Refining a nanobody against a bacterial histidine kinase

Our target is a bacterial histidine kinase with this sequence: MSAKVILYVEDNEFNRKIVRDLLKRTKYELIEAHDGEAGVATAIEKKPDLILMDIQLPKISGMEAMRRIRSEESMAETPIIAITSFALSGDDVKAKEAGATAYLAKPYSPFDLLKAIRSLLPEA

The starting nanobody, numbered sequentially along its chain, is: QVQLQESGGGLVQPGGSLRLSCAASGFTASTIASSWVRQAPGEGREWVSSIFRKTGLAWYADSVKGRFTIARDNVKNTLYLLMDSLKSDDTAVYYCAKMGRDDDKRTKYYWGQGTQVTVSS

Predicted structure:
Amino acid sequence: MSAKVILYVEDNEFNRKIVRDLLKRTKYELIEAHDGEAGVATAIEKKPDLILMDIQLPKISGMEAMRRIRSEESMAETPIIAITSFALSGDDVKAKEAGATAYLAKPYSPFDLLKAIRSLLPEA
Amino acid sequence: QVQLQESGGGLVQPGGSLRLSCAASGFTASTIASSWVRQAPGEGREWVSSIFRKTGLAWYADSVKGRFTIARDNVKNTLYLLMDSLKSDDTAVYYCAKMGRDDDKRTKYYWGQGTQVTVSS
Repeated sequence: MSAKVILYVEDNEFNRKIVRDLLKRTKYELIEAHDGEAGVATAIEKKPDLILMDIQLPKISGMEAMRRIRSEESMAETPIIAITSFALSGDDVKAKEAGATAYLAKPYSPFDLLKAIRSLLPEA
Repeated sequence: QVQLQESGGGLVQPGGSLRLSCAASGFTASTIASSWVRQAPGEGREWVSSIFRKTGLAWYADSVKGRFTIARDNVKNTLYLLMDSLKSDDTAVYYCAKMGRDDDKRTKYYWGQGTQVTVSS
């Protein structure tokens, strides 16, 4: 069976390394993009099974990236976890309005990230 | 013009159950996902649950997981929220919302009018 593919869109090298190391112990395959425009292009080209989308990105924001991804029919129901530093009140609704499936507030634990991923994309 | 109308709210005792419905009319865009969002007095909006139209994948806020069930009927274009084991903290106006794609492939988000749920002894 093919591994499930996760796209992580994040401009910060240290944050990418943290997630890369975490997912190394799983059956998920990770691909990465470094800004919002690259995130959209990679999502459309590679059609990952789940997307981790940092909201604060260069070029276009994660909010705009999610809107563009949702406009693509082939990606319309792909789970997207928005990763944000925003305060609790109202932030999860704004992320959902932009196309997020779930959101994860920074700082998050490795347990929280894996729990969110597995709830939307079970390992094979 | 898209219109979403919730129904099924009311007064219920703690531990009780309610079923909310959301009827959609005038909807010409393809639905991607449907959601329930609630707002308690003096608080911001809180997302409750969502479901994808095609796959039926559903997911829930931790505060309602195991007690609430979201469902959709694609033929009737109706969204449901079955609420069991209701608590006073569940008292709120409940809104349905739909994310759809219009004819020019832009995503749009539509809100209903809200229905009041009150959990009180």

Every structure and outcome here comes from computation, and no binding has been measured.

We begin with K54R in the nanobody's CDR2 and R101L in its CDR3, a pair expected to enhance affinity. R54 keeps the lysine's backbone hydrogen bond to target E77, but gives up its packing there and its salt bridge with E73. L101 still touches target S71, though no longer E73. These lost contacts do not explain the gain, and we cannot credit either mutation alone. This variant becomes our reference, the best design so far, on which we build.

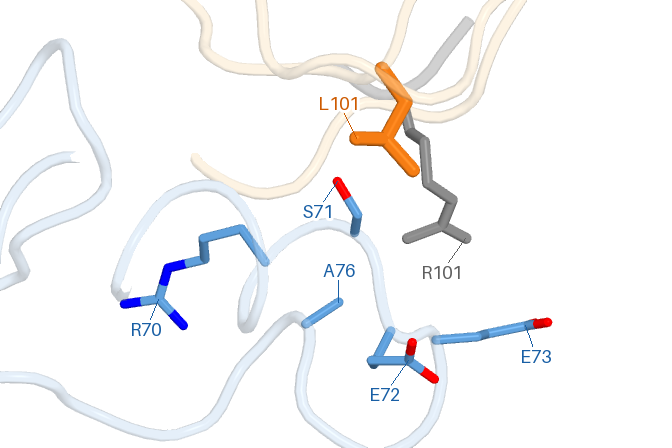
R101L is shown near target S71 and E73, with the old side chain gray, the new one orange and target residues blue. Throughout, dashed lines are the polar contacts of just the one model drawn; the text goes by what most predictions agree on, which may be fewer bonds.

Next we combine T55Y in CDR2 with Y109F in CDR3, and the variant is predicted to bind far worse. In the reference, T55 hydrogen-bonds to target E77 through both backbone and side chain, while Y109 rests against target E97. The variant cannot be placed reliably, so its contacts are unknown. Perhaps a tyrosine ring is too large to fit where threonine meets the glutamate.

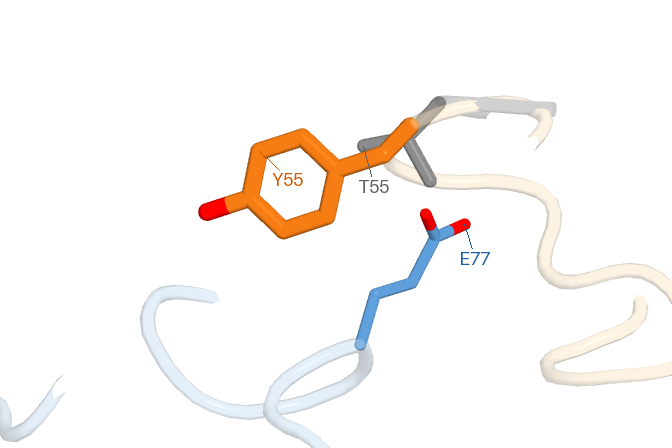
T55Y is overlaid on the reference pose beside target E77.

R54M, together with R106Y in CDR3, underperforms in silico. R54 has its backbone bond to target E77, and R106 only grazes target S71. The variant's binding geometry is uncertain. Both mutations remove positive charge near an acidic stretch of the target, which may contribute, and we keep neither.

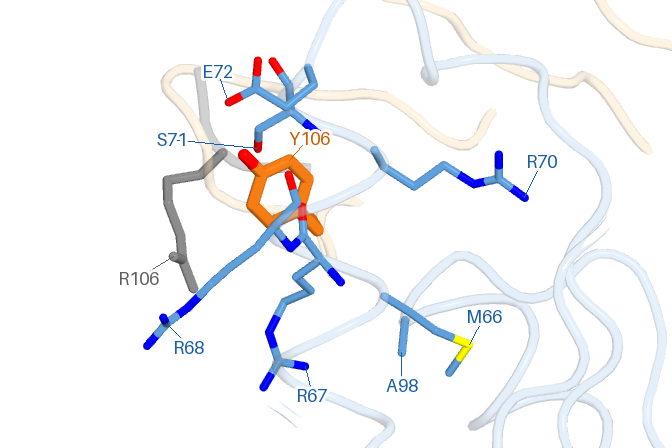
R106Y is overlaid on the reference pose near target R67, R70 and S71.

Placing two lysines in CDR2, F52K and L57K, is expected to reduce affinity sharply. F52 lies against target E77 and T101, and L57 brushes target P79 and L120. No dependable arrangement emerges for the lysines, plausibly because partly burying their charges costs more than this patch can repay.

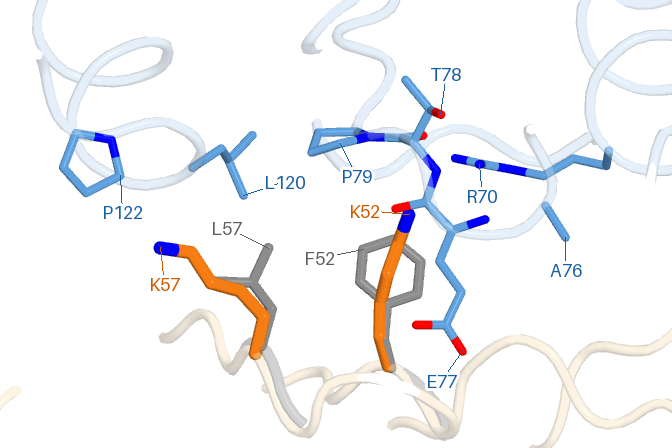
F52K and L57K are superimposed on the reference pose near target E77, P79 and L120.

With R54K and Y109M, we expect a weaker binder. The restored lysine keeps the backbone bond to target E77 and leans on that residue again, while methionine takes over the tyrosine's contact with target E97. Elsewhere, nanobody framework residue W111 loses its hydrogen bond to E97. The result could reflect a preference for arginine at 54, for a rigid aromatic ring at 109, or for both.

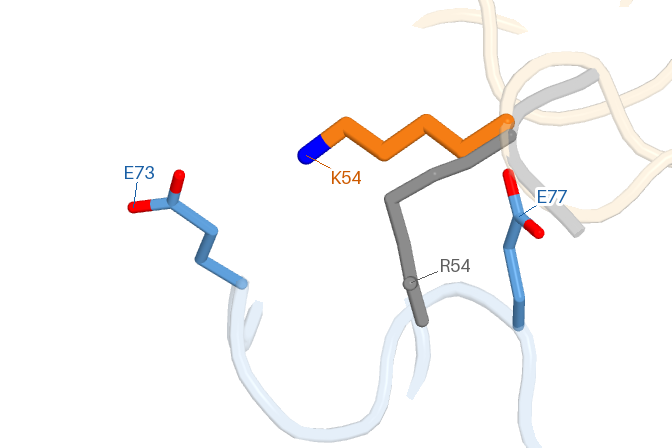
R54K is shown with target E73 and E77.

Now take T55S with Y109F, which is predicted to bind better. Serine preserves both the backbone and side-chain bonds to target E77, and phenylalanine meets target E97 as tyrosine does. The threonine methyl and tyrosine hydroxyl seem dispensable, although the unchanged contacts leave the gain unexplained. We can also infer that T55Y is the likelier problem in the earlier pairing with Y109F. S55 and F109 join the reference.

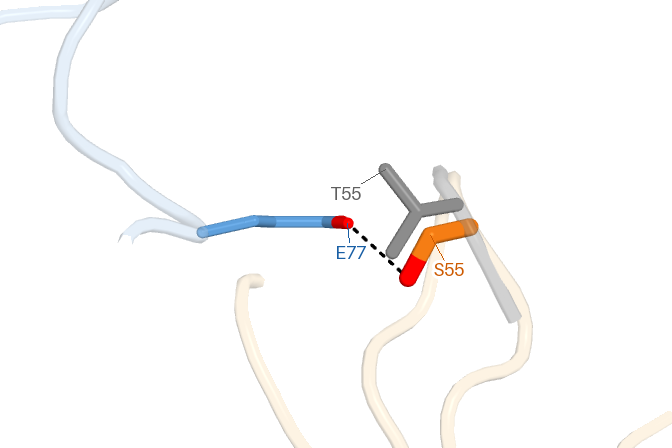
T55S is shown beside target E77.

R54K with S55Y is strongly disfavored by the calculation. Both reference residues hydrogen-bond to target E77, and once they are replaced the model finds no convincing way to seat the nanobody. Tyrosine at 55 again accompanies a large loss, consistent with limited room, though R54K may share the blame.

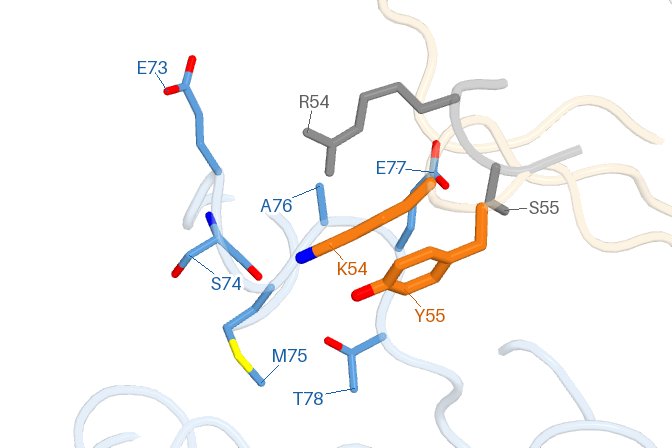
S55Y and R54K are overlaid on the reference pose along target residues E73 to T78.

The single mutation F52Y is predicted to bind worse. Where phenylalanine touches target E77, tyrosine touches E77 and T101 and adds hydrogen bonds to target R70 and T101. The contacts alone would suggest a gain. One possibility is that the new bonds do not repay the cost of stripping water from the hydroxyl. We keep F52.

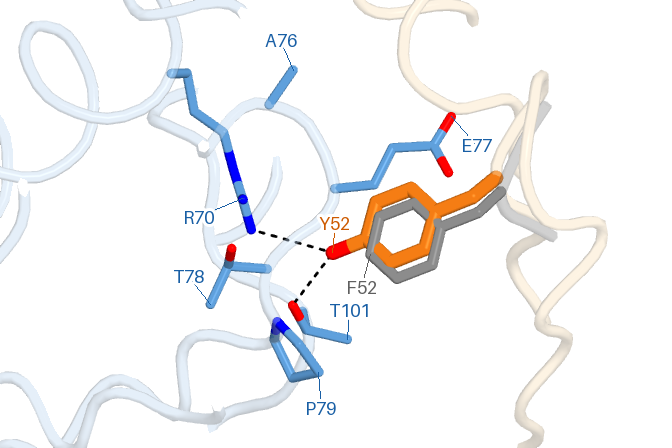
F52Y is shown among target R70, E77 and T101.

Pairing L57G with L101I underperforms by a wide margin in silico. L57 makes glancing contact with target L120 and L101 sits against target S71, but we have no trustworthy contacts for their replacements. Glycine may loosen CDR2, or isoleucine, which branches closer to the backbone, may fit poorly against the target helix.

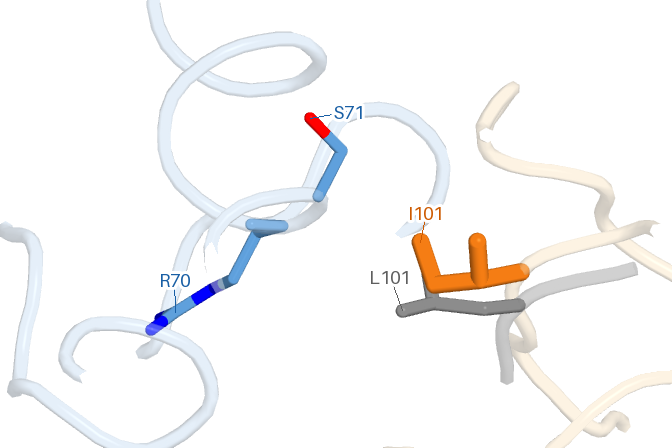
L101I is shown with target R70 and S71.

S55N on its own is expected to reduce affinity greatly. Serine bonds to target E77 through its backbone and hydroxyl, whereas the asparagine variant has no well-defined placement. Here the effect belongs to one position. Asparagine can also donate hydrogen bonds, so polarity seems insufficient, and the site probably needs a small residue with its hydroxyl close to the backbone.

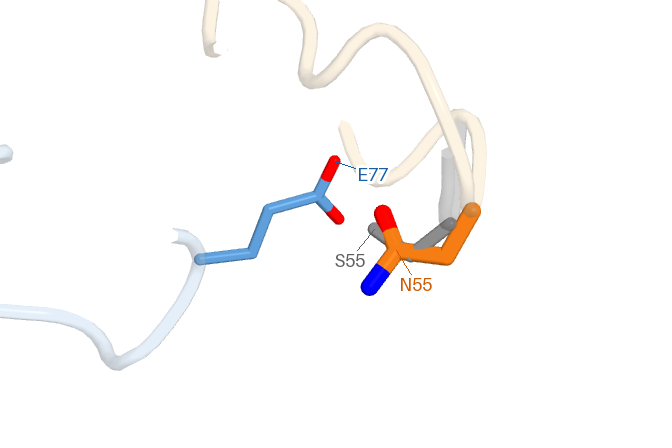
S55N is superimposed on the reference pose next to target E77.

Combining I32F in CDR1 with R53L in CDR2 is disfavored by the calculation. F32 touches target R70 and A76 just as isoleucine does, and L53 retains the backbone bond to target E77, so the contacts offer no explanation. Extra bulk at 32 or lost positive charge near the glutamate could be responsible. The reference stands.

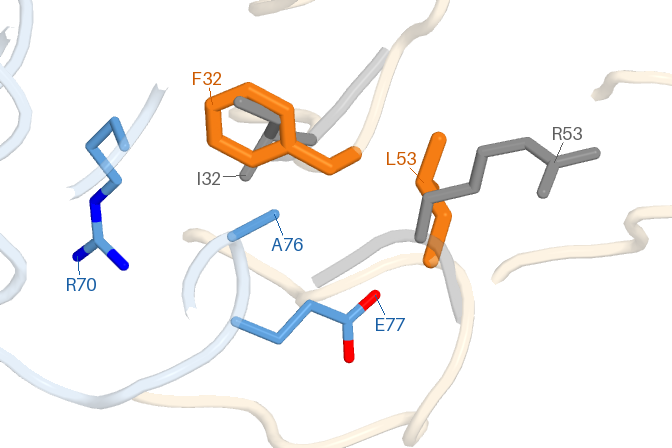
I32F and R53L are shown with target R70, A76 and E77.

T31I in CDR1, with T107V in CDR3, outperforms the reference in silico. Position 31 has no persistent target contact before or after. T107 lies against target R67 and R70, and valine keeps the R67 contact. Valine has much the same shape as threonine but is nonpolar, which may suit the hydrocarbon portion of an arginine side chain, although an indirect effect of I31 is also possible. We carry both forward.

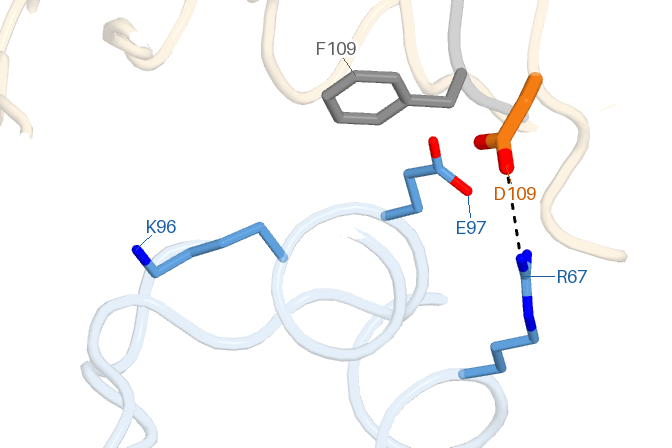
T107V is shown near target R67, R70 and S71.

With W59Y in CDR2 and L101Q, the nanobody is expected to be a much weaker binder. W59 hydrogen-bonds to the backbone of target T101 and nestles against T101 and L120, while the nanobody's own L101 meets target S71. The new complex is too uncertain to interpret. Tyrosine may fail to reproduce the indole's broad surface and bond geometry, or glutamine may suit its site less well than leucine.

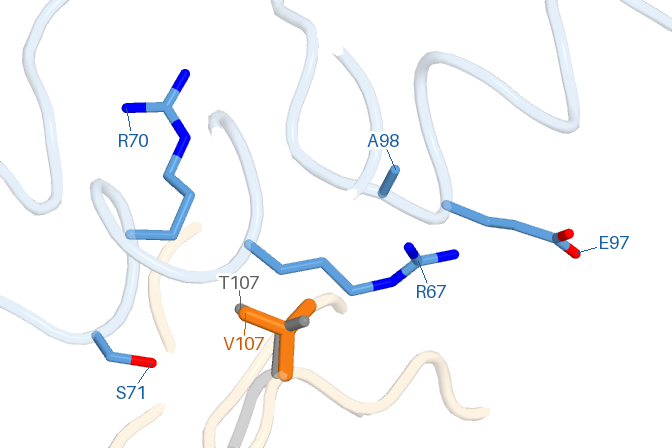
T107V



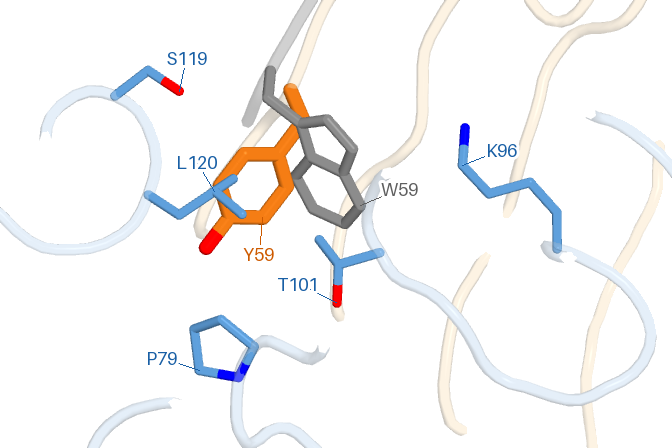
W59Y is shown near target T101, S119 and L120.

R54H with W59E is predicted to bind far worse. It replaces the arginine whose backbone bond engages target E77 and the tryptophan that covers target T101 and L120, and no reliable binding mode results. Glutamate is a poor chemical stand-in for an indole beside a leucine. Both replacements of W59 accompany large losses, which suggests that it matters, though neither is tested alone.

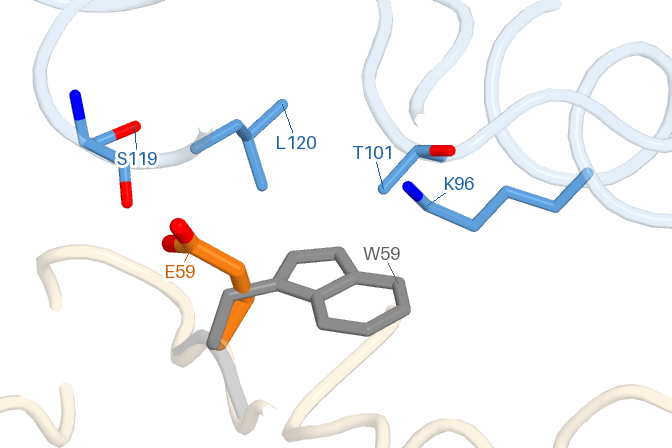
W59E is overlaid on the reference pose near target K96, T101 and L120.

F52Y, this time with M99R in CDR3, leaves predicted affinity about the same. Y52 keeps the ring's contacts with target E77 and T101 and again adds hydrogen bonds to R70 and T101. R99 retains methionine's contact with target G99 and bonds to the backbone of target A76, but it also presses against target R70, bringing like charges together. Gains and penalties may cancel, and we adopt neither mutation.

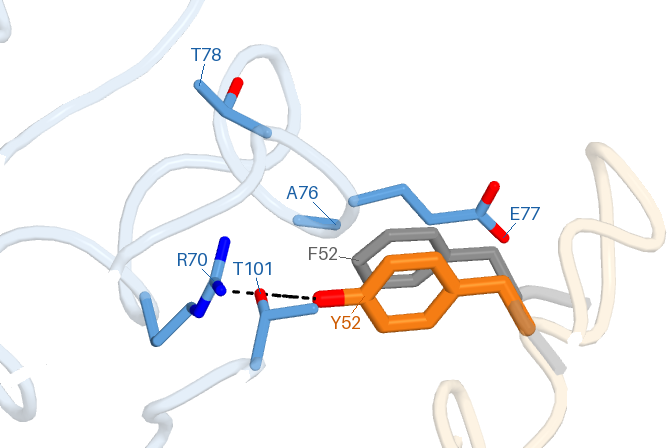
F52Y is shown with target R70, A76, E77 and T101.

F109W alone is expected to enhance affinity. Like phenylalanine, tryptophan rests against target E97, and it adds a hydrogen bond to that residue's backbone. The framework contacts shift too: W47 now touches target V93, R45 and W111 no longer do, and W111 loses its hydrogen bond to E97. A larger ring carrying an NH donor plausibly suits this part of the helix well enough to outweigh those losses. We keep W109.

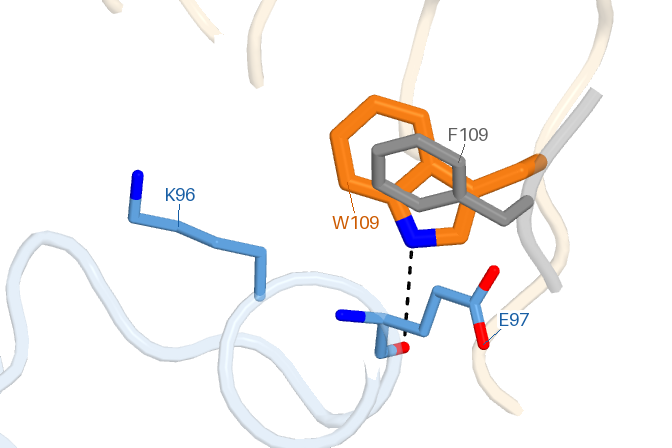
F109W is shown beside target K96 and E97.

That gives us the best design overall, which carries T31I, K54R, T55S, R101L, T107V and Y109W and is predicted to bind far better than the start, with a confidently modelled interface.

Its sequence is: QVQLQESGGGLVQPGGSLRLSCAASGFTASIIASSWVRQAPGEGREWVSSIFRRSGLAWYADSVKGRFTIARDNVKNTLYLLMDSLKSDDTAVYYCAKMGLDDDKRVKWYWGQGTQVTVSS

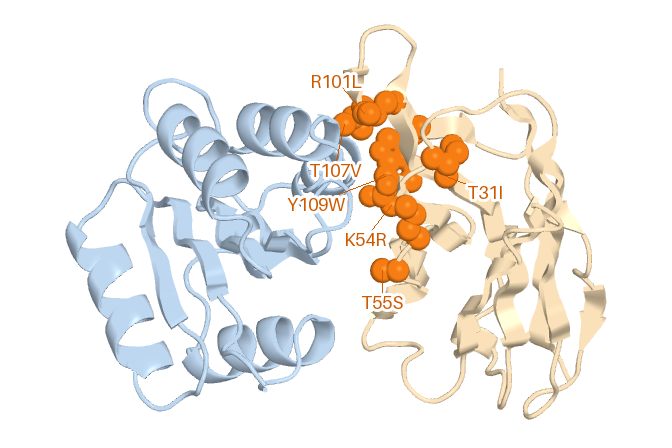
The whole final complex is shown with the target pale blue, the nanobody pale orange and the side chains that differ from the start as orange spheres.

So what does this target want from a binder? The predictions favor a CDR2 that grips target E77 through backbone hydrogen bonds from positions 53 to 55. They favor phenylalanine over tyrosine at 52 and a small hydroxyl side chain at 55. The best design also has arginines at 53 and 54, the latter forming salt bridges with target E73 and E77 in the final model.

Elsewhere, they favor tryptophans that combine packing with a bond to the target backbone, W59 at T101 and W109 at E97, with the cleaner evidence for W109. Nonpolar L101 and V107 suit the target helix bearing R67, R70 and S71, though each arrives with another mutation. Framework R45 and D62 form salt bridges with target E97 and K115, and W47 covers V93 and K96, but these positions are untested.

The calculations argue against asparagine or tyrosine at 55. Less directly, since the evidence comes from paired mutations, they argue against lysine at 52, lysine or glycine at 57, and giving up R54, W59 or the aromatic ring at 109.